# Fitting an antibody Fv to a viral glutaredoxin

The glutaredoxin of Atlauavirus is a small protein whose surface mixes charged, polar and nonpolar groups across helices and loops. A binder must displace water from this surface while compensating the polar groups it covers. Here the candidate is an antibody Fv with a heavy chain (HC) and a light chain (LC). Nothing has been assayed: all structures and effects on binding are a model's predictions.

Target sequence: MYTLYSKLNCSHCKAIENVFDLKNIPYTKKTLGLDFTKVEFMEQFGRTTFPRVVSNEGVVLGGASETVKILKEQGIL

Starting Fv: VH: QVQLVQSGAEVKKPGASVKVSCKVSGYTLSDYFIHWVRQAPGKGLEWMGGFFEFYEGPIYAQKFQGRVTMTEDTSTDTAYMELSSLRSEDTAVYYCATFVGDDDSDDEDAPWGQGTLVTVSS VL: QSVVTQPPSVSAAPGQKVTISCSGSSSDMELLLISWYQQLPGTAPKLLIYDNTKRLSGIPDRFSGSKSGTSATLGITGLQTGDEADYYCGTLDIIEDAHVFGGGTKLTVL

Modelled complex:
Amino acid sequence: MYTLYSKLNCSHCKAIENVFDLKNIPYTKKTLGLDFTKVEFMEQFGRTTFPRVVSNEGVVLGGASETVKILKEQGIL
Amino acid sequence: QVQLVQSGAEVKKPGASVKVSCKVSGYTLSDYFIHWVRQAPGKGLEWMGGFFEFYEGPIYAQKFQGRVTMTEDTSTDTAYMELSSLRSEDTAVYYCATFVGDDDSDDEDAPWGQGTLVTVSS
Amino acid sequence: QSVVTQPPSVSAAPGQKVTISCSGSSSDMELLLISWYQQLPGTAPKLLIYDNTKRLSGIPDRFSGSKSGTSATLGITGLQTGDEADYYCGTLDIIEDAHVFGGGTKLTVL
């Protein structure tokens, strides 16, 4: 089960969410301004961009591109 | 109701540069991710580059890397695309555009500018 | 690296139905979100369909989108002479961080 840290108006966020939905990969979506603040995001991830995908073990996979590559290597995609 | 209004047509000689403007109205530029797409006469759409939320600067299509610069001026809500070392094959209509159904825009159809014809002739 | 392909032209009579395909050569096409654009003669492209199947507000329901495997389809029913235009599919290639368009399909209403 993954956690997707997202924001509105984010094409890569929408793309990775679609991948998770299509492949029935369980995830929780958190949205900037609803579920967390920009300060909280920066404290957790540093100066970086959206999205961020985190495993249930707390491992940061990265953004959409990195997440897709990792999931392909694992045979999940 | 976001509108993208572009600067007028330009005629350039080979080797020159052109800078096309795209004024955002109805919303502020910082709320949008402006991309540039060109269309040579009788040809299809070709993405040149643009801004993504996941990067702090523009990303350029490989074909234009080194010749294109995309900038924004938030004080005037205007985006710019500058293409240098112009060739005759750069003759095209240049569009500024937005992509994706932006659910935050409420009314949004992902608008495109009206296009700017750039003619490169010797 | 995703490359999408469209037929160069399609035609049908007024009142008929037409479909326009957008096909990828890679299994990654299955995972992409496809948009469809209409470009009337002398005008800028206009978004019709996004996220494979979602019709933009104000677009008549005789325009529809679907996607299966590595192919996406724009369907147009009840053809009108005003539908004569070029139609493009487009997508975000999240691996290459690039927007990609098909070559376009010219629709002629005869």
């Amino acid at each position: 089960m993954y956690t997707l840290y997202s924001k509105l108006n984010c094409s890569h966020c929408k793309a990775i969410e679609n991948v998770f939905d299509l492949k029935n990969i369980p995830y929780t979506k958190k949205t900037l301004g609803l579920d967390f603040t920009k300060v909280e995001f920066m404290e957790q991830f540093g100066r970086t961009t959206f999205p961020r995908v985190v495993s249930n073990e707390g491992v940061v996979l990265g953004g959409a591109s990195e997440t897709v590559k990792i999931l392909k290597e694992q045979g999940i995609l | 109701q976001v509108q993208l209004v572009q600067s007028g047509a330009e005629v350039k000689k080979p080797g020159a540069s052109v800078k096309v403007s795209c004024k955002v109205s109805g919303y502020t530029l910082s709320d949008y991710f402006i991309h540039w797409v060109r269309q040579a006469p009788g040809k299809g759409l070709e993405w040149m580059g643009g801004f993504f939320e996941f990067y702090e600067g523009p990303i350029y299509a490989q074909k234009f890397q080194g010749r294109v610069t995309m900038t924004e001026d938030t004080s005037t809500d205007t985006a710019y695309m500058e293409l240098s070392s112009l060739r005759s094959e750069d003759t095209a209509v240049y569009y500024c555009a937005t992509f994706v159904g932006d659910d935050d825009s409420d009314d949004e159809d992902a608008p495109w500018g009206q296009g700017t014809l750039v003619t490169v002739s010797s | 690296q995703s490359v999408v392909t469209q037929p160069p032209s399609v035609s049908a009579a007024p009142g008929q139905k037409v479909t326009i395909s957008c096909s990828g050569s890679s299994s990654d096409m299955e995972l992409l979100l496809i948009s469809w654009y209409q470009q009337l003669p002398g005008t800028a492209p206009k978004l019709l369909i996004y996220d494979n199947t979602k019709r933009l507000s104000g677009i008549p329901d005789r325009f529809s989108g679907s996607k299966s495997g590595t192919s996406a389809t724009l369907g147009i029913t009840g053809l009108q002479t005003g539908d004569e235009a070029d139609y493009y599919c487009g997508t975000l290639d999240i691996i290459e961080d690039a927007h990609v368009f098909g070559g376009g399909t010219k629709l002629t209403v005869l």

Numbering runs sequentially along each chain and follows no antibody scheme. Each variant is compared with the parent sequence, the best design up to that point.

## 1. LC L31V

LC L31V, in CDR-L1, is predicted to diminish binding. Valine is shorter than leucine and branches nearer the backbone, but neither the starting Fv nor this variant is placed reliably on the target, so no contact explains the result.

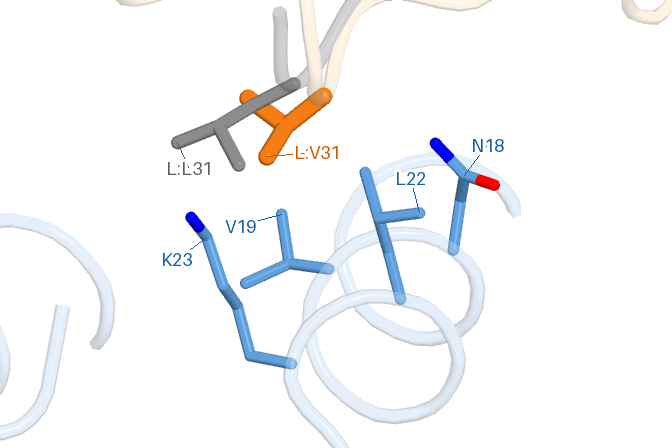
LC L31V, with the old side chain gray, the new one orange, and target N18, V19, L22 and K23 blue. In every panel, a dashed line is a polar contact in that particular model; some don't hold up in repeat predictions, and the text doesn't count them.

## 2. LC L33R

With LC L33R, also in CDR-L1, computed binding goes down. A long cationic side chain replaces a compact hydrocarbon. What it meets is unknown, because the binding geometry remains uncertain.

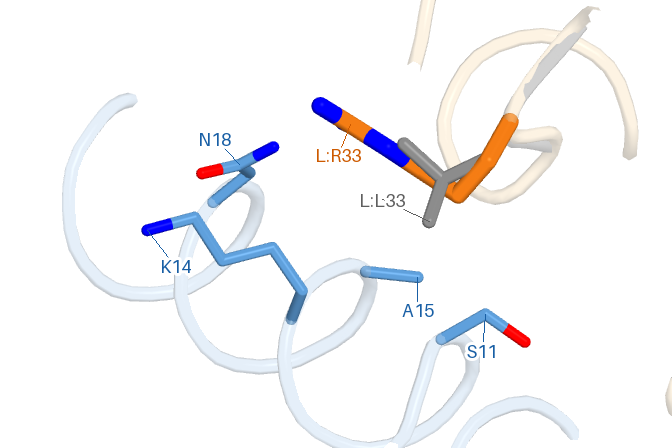
LC L33R with target S11, K14, A15 and N18, the old binder overlaid on the new pose.

## 3. HC F33N and LC E30R

Pairing HC F33N in CDR-H1 with LC E30R in CDR-L1 has a negative predicted effect. One replacement removes an aromatic ring and the other reverses a charge. Their effects cannot be separated, and there is no dependable structure to consult.

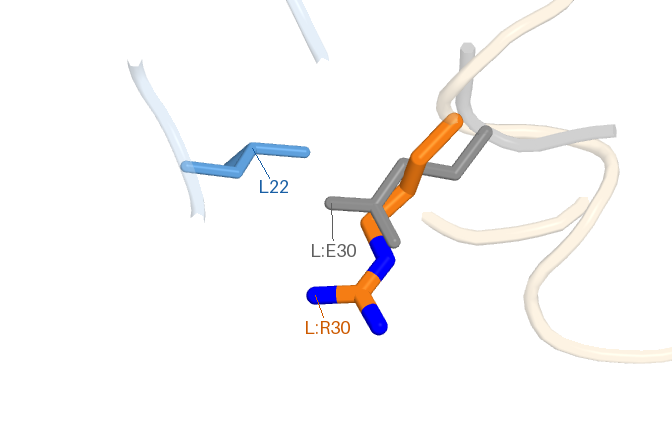
LC E30R with target L22, the old binder overlaid on the new pose.

## 4. HC F54Y, LC I94S and LC I95H

This variant combines HC F54Y in CDR-H2 with LC I94S and I95H in CDR-L3, and predicted binding is reduced. Each replacement adds polarity, but the complex is too poorly defined to show whether that is the cause.

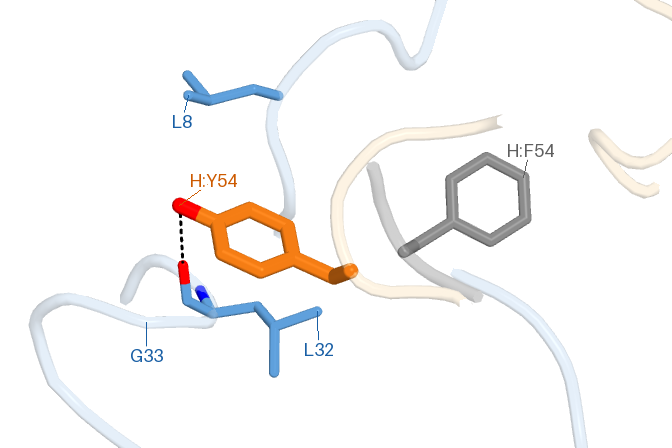
HC F54Y with target L8, L32 and G33, the old binder overlaid on the new pose.

## 5. HC G101E, LC E30D and LC D97L

HC G101E in CDR-H3, LC E30D in CDR-L1 and LC D97L in CDR-L3 are together predicted to destabilize the complex. They add, shorten and remove an acidic side chain, respectively. The Fv still has no settled orientation, and no single replacement can be blamed.

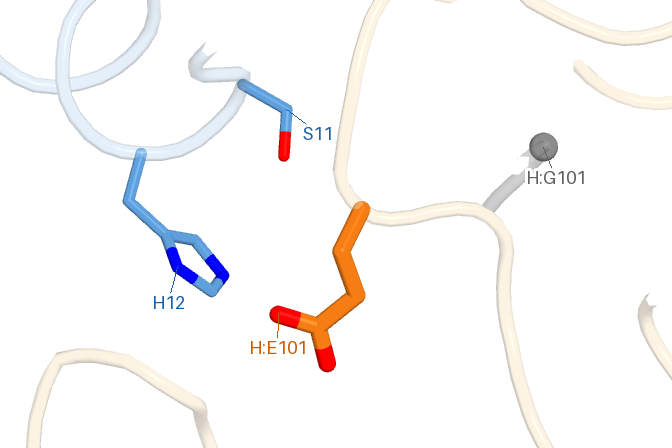
HC G101E with target S11 and H12, the old binder overlaid on the new pose.

## 6. LC I94Q

For LC I94Q in CDR-L3, the predicted effect is negative. An amide generally costs more to remove from water than a hydrocarbon, though no trustworthy contacts support that explanation here. The starting Fv remains the parent sequence.

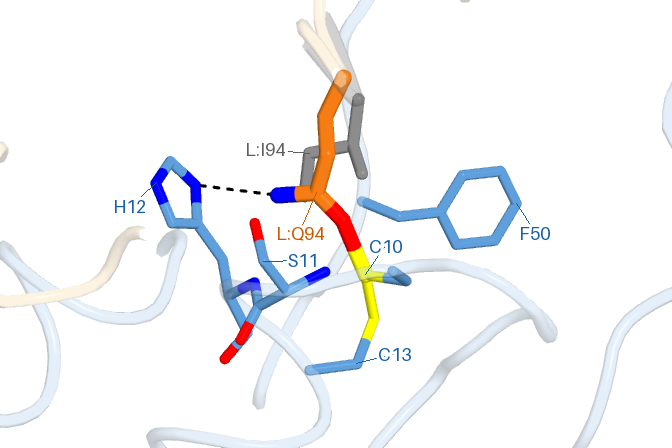
LC I94Q with target C10, S11, H12, C13 and F50, the old binder overlaid on the new pose.

## 7. LC I95F

LC I95F, at the next position in CDR-L3, is predicted to boost binding. The Fv now takes a well-defined position, with the new ring against target V68. Phenylalanine offers a broader nonpolar face than isoleucine and may anchor the loop on this helix, although the old contacts are unknown. This variant becomes the parent sequence.

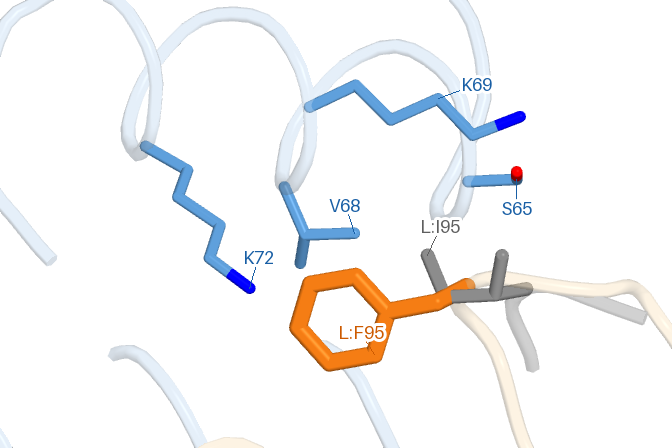
LC I95F with target S65, V68, K69 and K72.

## 8. HC E56Q

After HC E56Q in CDR-H2, predicted binding is essentially unchanged. Neither the acid nor the amide holds a lasting contact with the target, which may be why the charge matters little. Elsewhere, HC D102 comes to rest on target K14, while HC G101 loses a main-chain hydrogen bond to the backbone of target C10. The replacement is not kept.

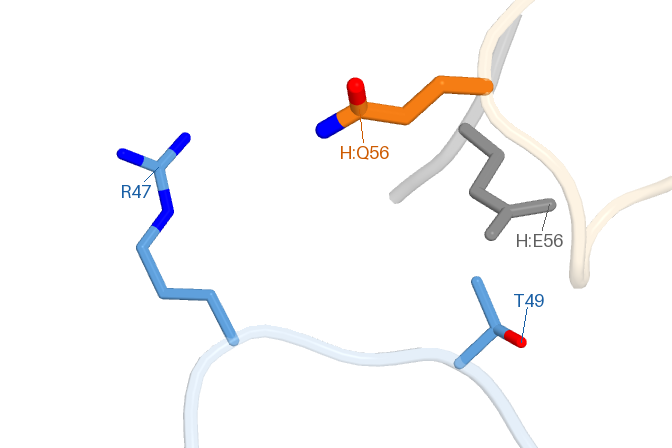
HC E56Q with target R47 and T49.

## 9. HC F52N, LC L31E and LC D97Q

With HC F52N in CDR-H2, LC L31E in CDR-L1 and LC D97Q in CDR-L3, computed binding goes down sharply. In the parent sequence, HC F52 lies against target H12 and LC D97 hydrogen-bonds to the same histidine. LC L31 rests on target K23 and hydrogen-bonds through its backbone to target N18. The variant has no reliable placement and is discarded. Disturbing either region could be responsible.

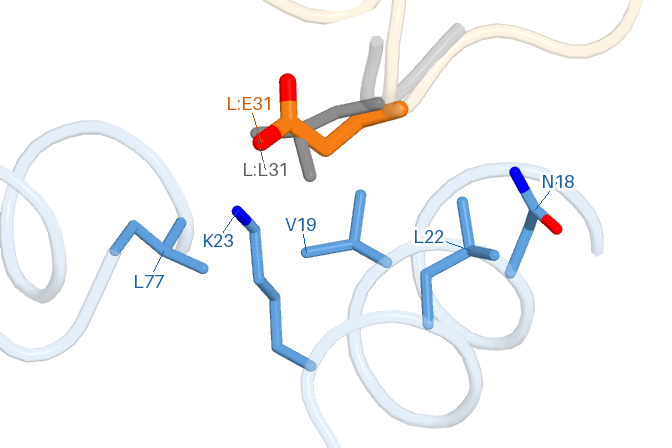
LC L31E with target N18, V19, L22, K23 and L77.

## 10. HC F52D

Predicted binding is improved by HC F52D alone. The ring that lay against target H12 gives way to an aspartate that only grazes it. LC D97 gains contact with target S65, and the backbone hydrogen bond between HC G101 and target C10 disappears.

These contacts do not clearly explain the gain. An added acid may suit a site rich in lysines, and the ring is evidently dispensable in the model. HC F52D is carried forward.

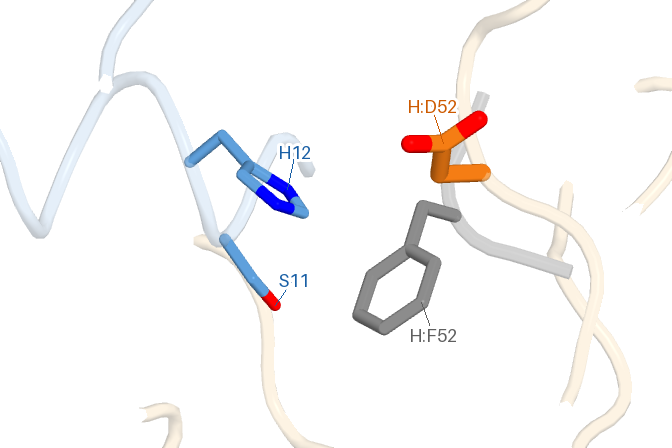
HC F52D with target S11 and H12.

## 11. HC D103E

HC D103E, in CDR-H3, leaves computed binding about the same. The aspartate only brushes target K14, and the longer glutamate finds no lasting partner. With the charge conserved and little contact at stake, a neutral result is plausible. The parent sequence stays as it is.

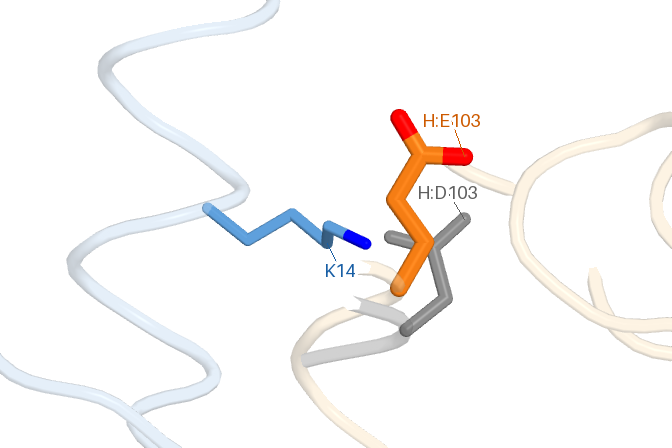
HC D103E with target K14.

## 12. LC E30R

On its own, LC E30R is predicted to diminish binding. The CDR-L1 glutamate makes only glancing contact with target L22, whereas arginine brings a positive charge close to target K23. Repulsion between the cations is the likely cause, and the glutamate is retained.

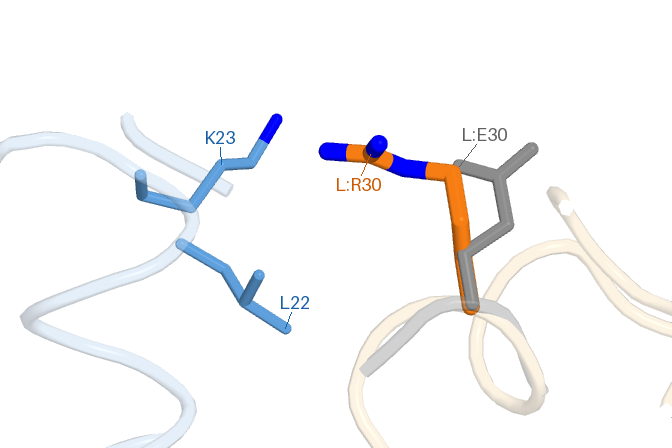
LC E30R with target L22 and K23.

## 13. HC F54Y, LC L31E and LC F95G

Combining HC F54Y, LC L31E and LC F95G is predicted to destabilize the complex greatly. In the parent sequence, LC L31 lies against target L22 and K23, LC F95 covers target V68 and K72, and HC F54 has no persistent contact. The variant loses its defined orientation and is dropped.

Glycine removes the ring gained in variant 7, and glutamate puts a charge where leucine met hydrocarbon. LC L31E also appears in variant 9, which makes it suspect, but it is never tested alone.

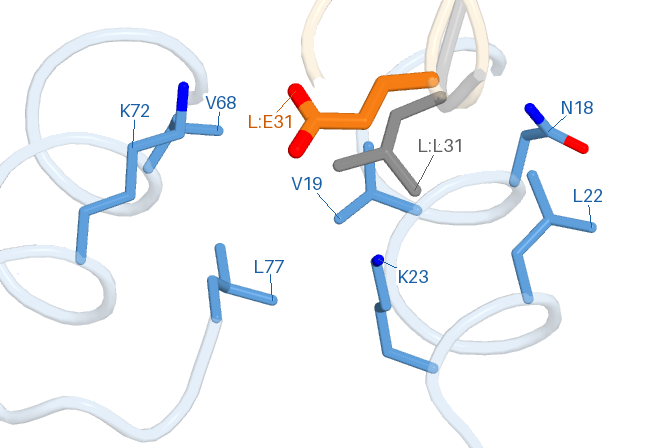
LC L31E with target N18, L22, K23, V68 and K72.

## 14. LC L33N

The predicted effect of LC L33N is strongly negative. Leucine at this CDR-L1 position fits against target K14 and N18. Asparagine, similar in size, trades that packing for a hydrogen bond to N18. The new bond probably cannot repay both the lost nonpolar contact and the cost of dehydrating an amide. A preference for hydrocarbon would also fit the result with arginine in variant 2. Leucine stays.

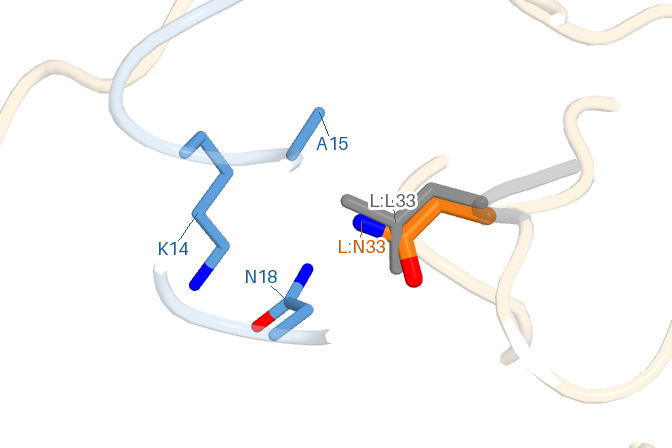
LC L33N with target K14, A15 and N18.

## 15. HC E53D, HC E56D and HC D103E

When HC E53D and E56D in CDR-H2 accompany HC D103E in CDR-H3, computed binding goes up. HC 53 gives up a salt bridge with target K7. As aspartate, it lies against target C10 and hydrogen-bonds to H12 and the backbone of S11. HC 56 goes from brushing target R47 to resting on T49, while HC 103 loses its faint contact with target K14.

Net charge is conserved, so side-chain reach is the likelier explanation. The neutral result of variant 11 points toward the CDR-H2 pair without distinguishing between them. All three replacements enter the parent sequence.

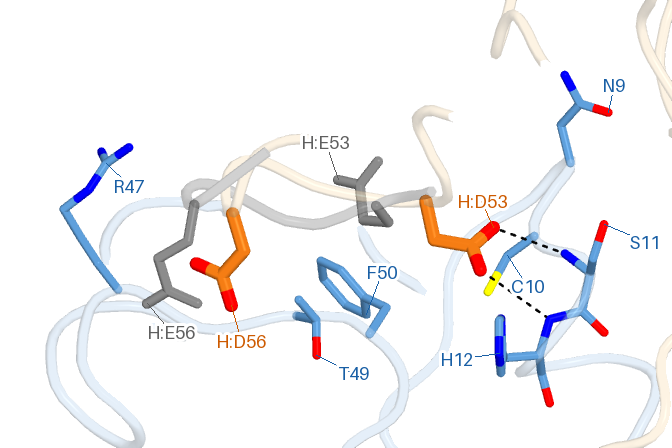
HC E53D and E56D with target C10, S11, H12, R47 and T49.

## 16. HC D53S and HC G101S

HC D53S in CDR-H2 and HC G101S in CDR-H3 are jointly predicted to stabilize the complex. Serine at HC 53 keeps none of the aspartate's contacts, and HC D52 loses its packing against target H12. HC 101 hydrogen-bonds through its backbone to target K14 both before and after.

The new contacts arise nearby: HC F54 meets target L32, and HC Y55 settles against target R47, hydrogen-bonding to it through the tyrosine's backbone. CDR-H2 may have shifted to engage its aromatic residues better, but neither replacement can take sole credit. Both are kept.

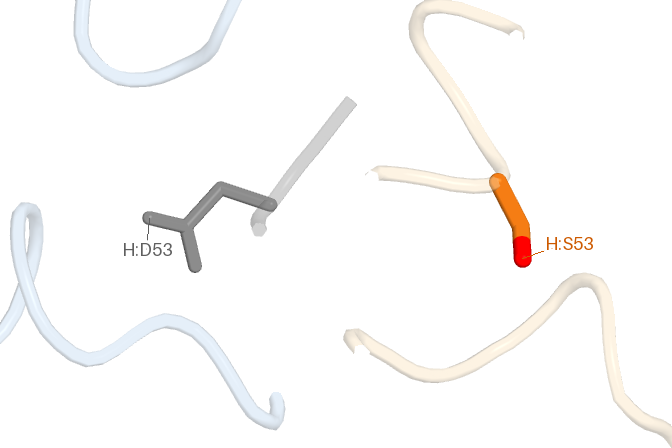
HC D53S, the old binder overlaid on the new pose, with no target residue near enough to draw.

## 17. HC F54P

With HC F54P in CDR-H2, predicted binding is reduced. Phenylalanine nestles among target L32, K38, F41 and F50, whereas proline makes no sustained contact. The neighbouring HC Y55 also loses its hold on target R47 and T48, perhaps because proline constrains the loop.

HC D52 gains a hydrogen bond to target H12, and HC S101 touches target S11 and hydrogen-bonds to the backbone of C10. These gains apparently fall short of the losses, and the replacement is not kept.

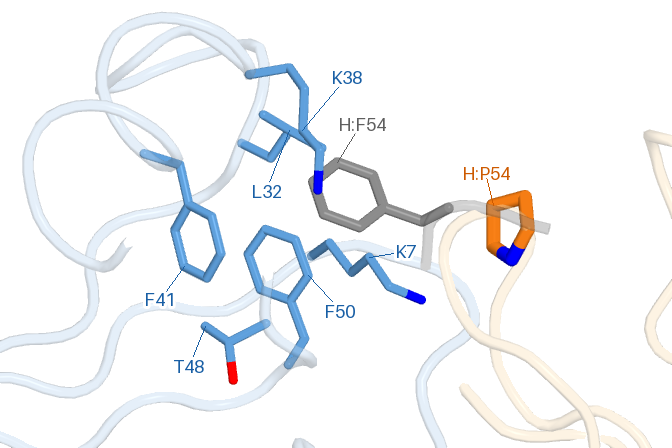
HC F54P with target K7, L32, K38, F41, T48 and F50.

## The resulting design and the target's preferences

The best design is variant 16: VH: QVQLVQSGAEVKKPGASVKVSCKVSGYTLSDYFIHWVRQAPGKGLEWMGGFDSFYDGPIYAQKFQGRVTMTEDTSTDTAYMELSSLRSEDTAVYYCATFVSDEDSDDEDAPWGQGTLVTVSS VL: QSVVTQPPSVSAAPGQKVTISCSGSSSDMELLLISWYQQLPGTAPKLLIYDNTKRLSGIPDRFSGSKSGTSATLGITGLQTGDEADYYCGTLDIFEDAHVFGGGTKLTVL

It differs from the start by LC I95F and HC F52D, E53S, E56D, G101S and D103E. Its predicted binding is greatly improved, and its interface is modelled with confidence.

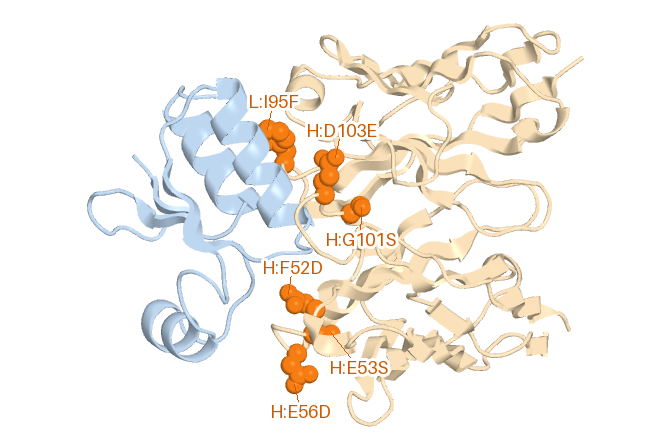
The whole final complex, with the target pale blue, the binder pale orange, and side chains that differ from the start as orange spheres.

The predictions favor nonpolar side chains against the target's helices, even beside lysines, whose charged tips sit on hydrocarbon stems. The clearest cases are an aromatic ring at LC 95, on target V68 and K72, and leucine at LC 33, on target K14 and N18. LC L31, on target L22 and K23, and LC I94, on target A15 and V68, fit the same pattern on less direct evidence.

In the heavy chain, they favor phenylalanine at HC 54, among target L32, K38, F41 and F50. HC Y55 lies along target R47 to T49, and HC V100 covers target N9 to S11 and K14, though neither is varied. Small polar residues at HC 52, 53, 56 and 101 accompany the predicted gains, with only HC F52D tested alone.

Acids supply polar partners in the final model. LC D28 and D51, also unvaried, form salt bridges with target K72 and K14, respectively, and LC D97 hydrogen-bonds to target H12.

The predictions disfavor a cation at LC 30 near target K23, proline at HC 54, and polar or smaller residues at the light chain's nonpolar contacts. At both LC 33 and HC 54, giving up a well-fitted hydrophobic side chain lowers computed binding even when new hydrogen bonds appear.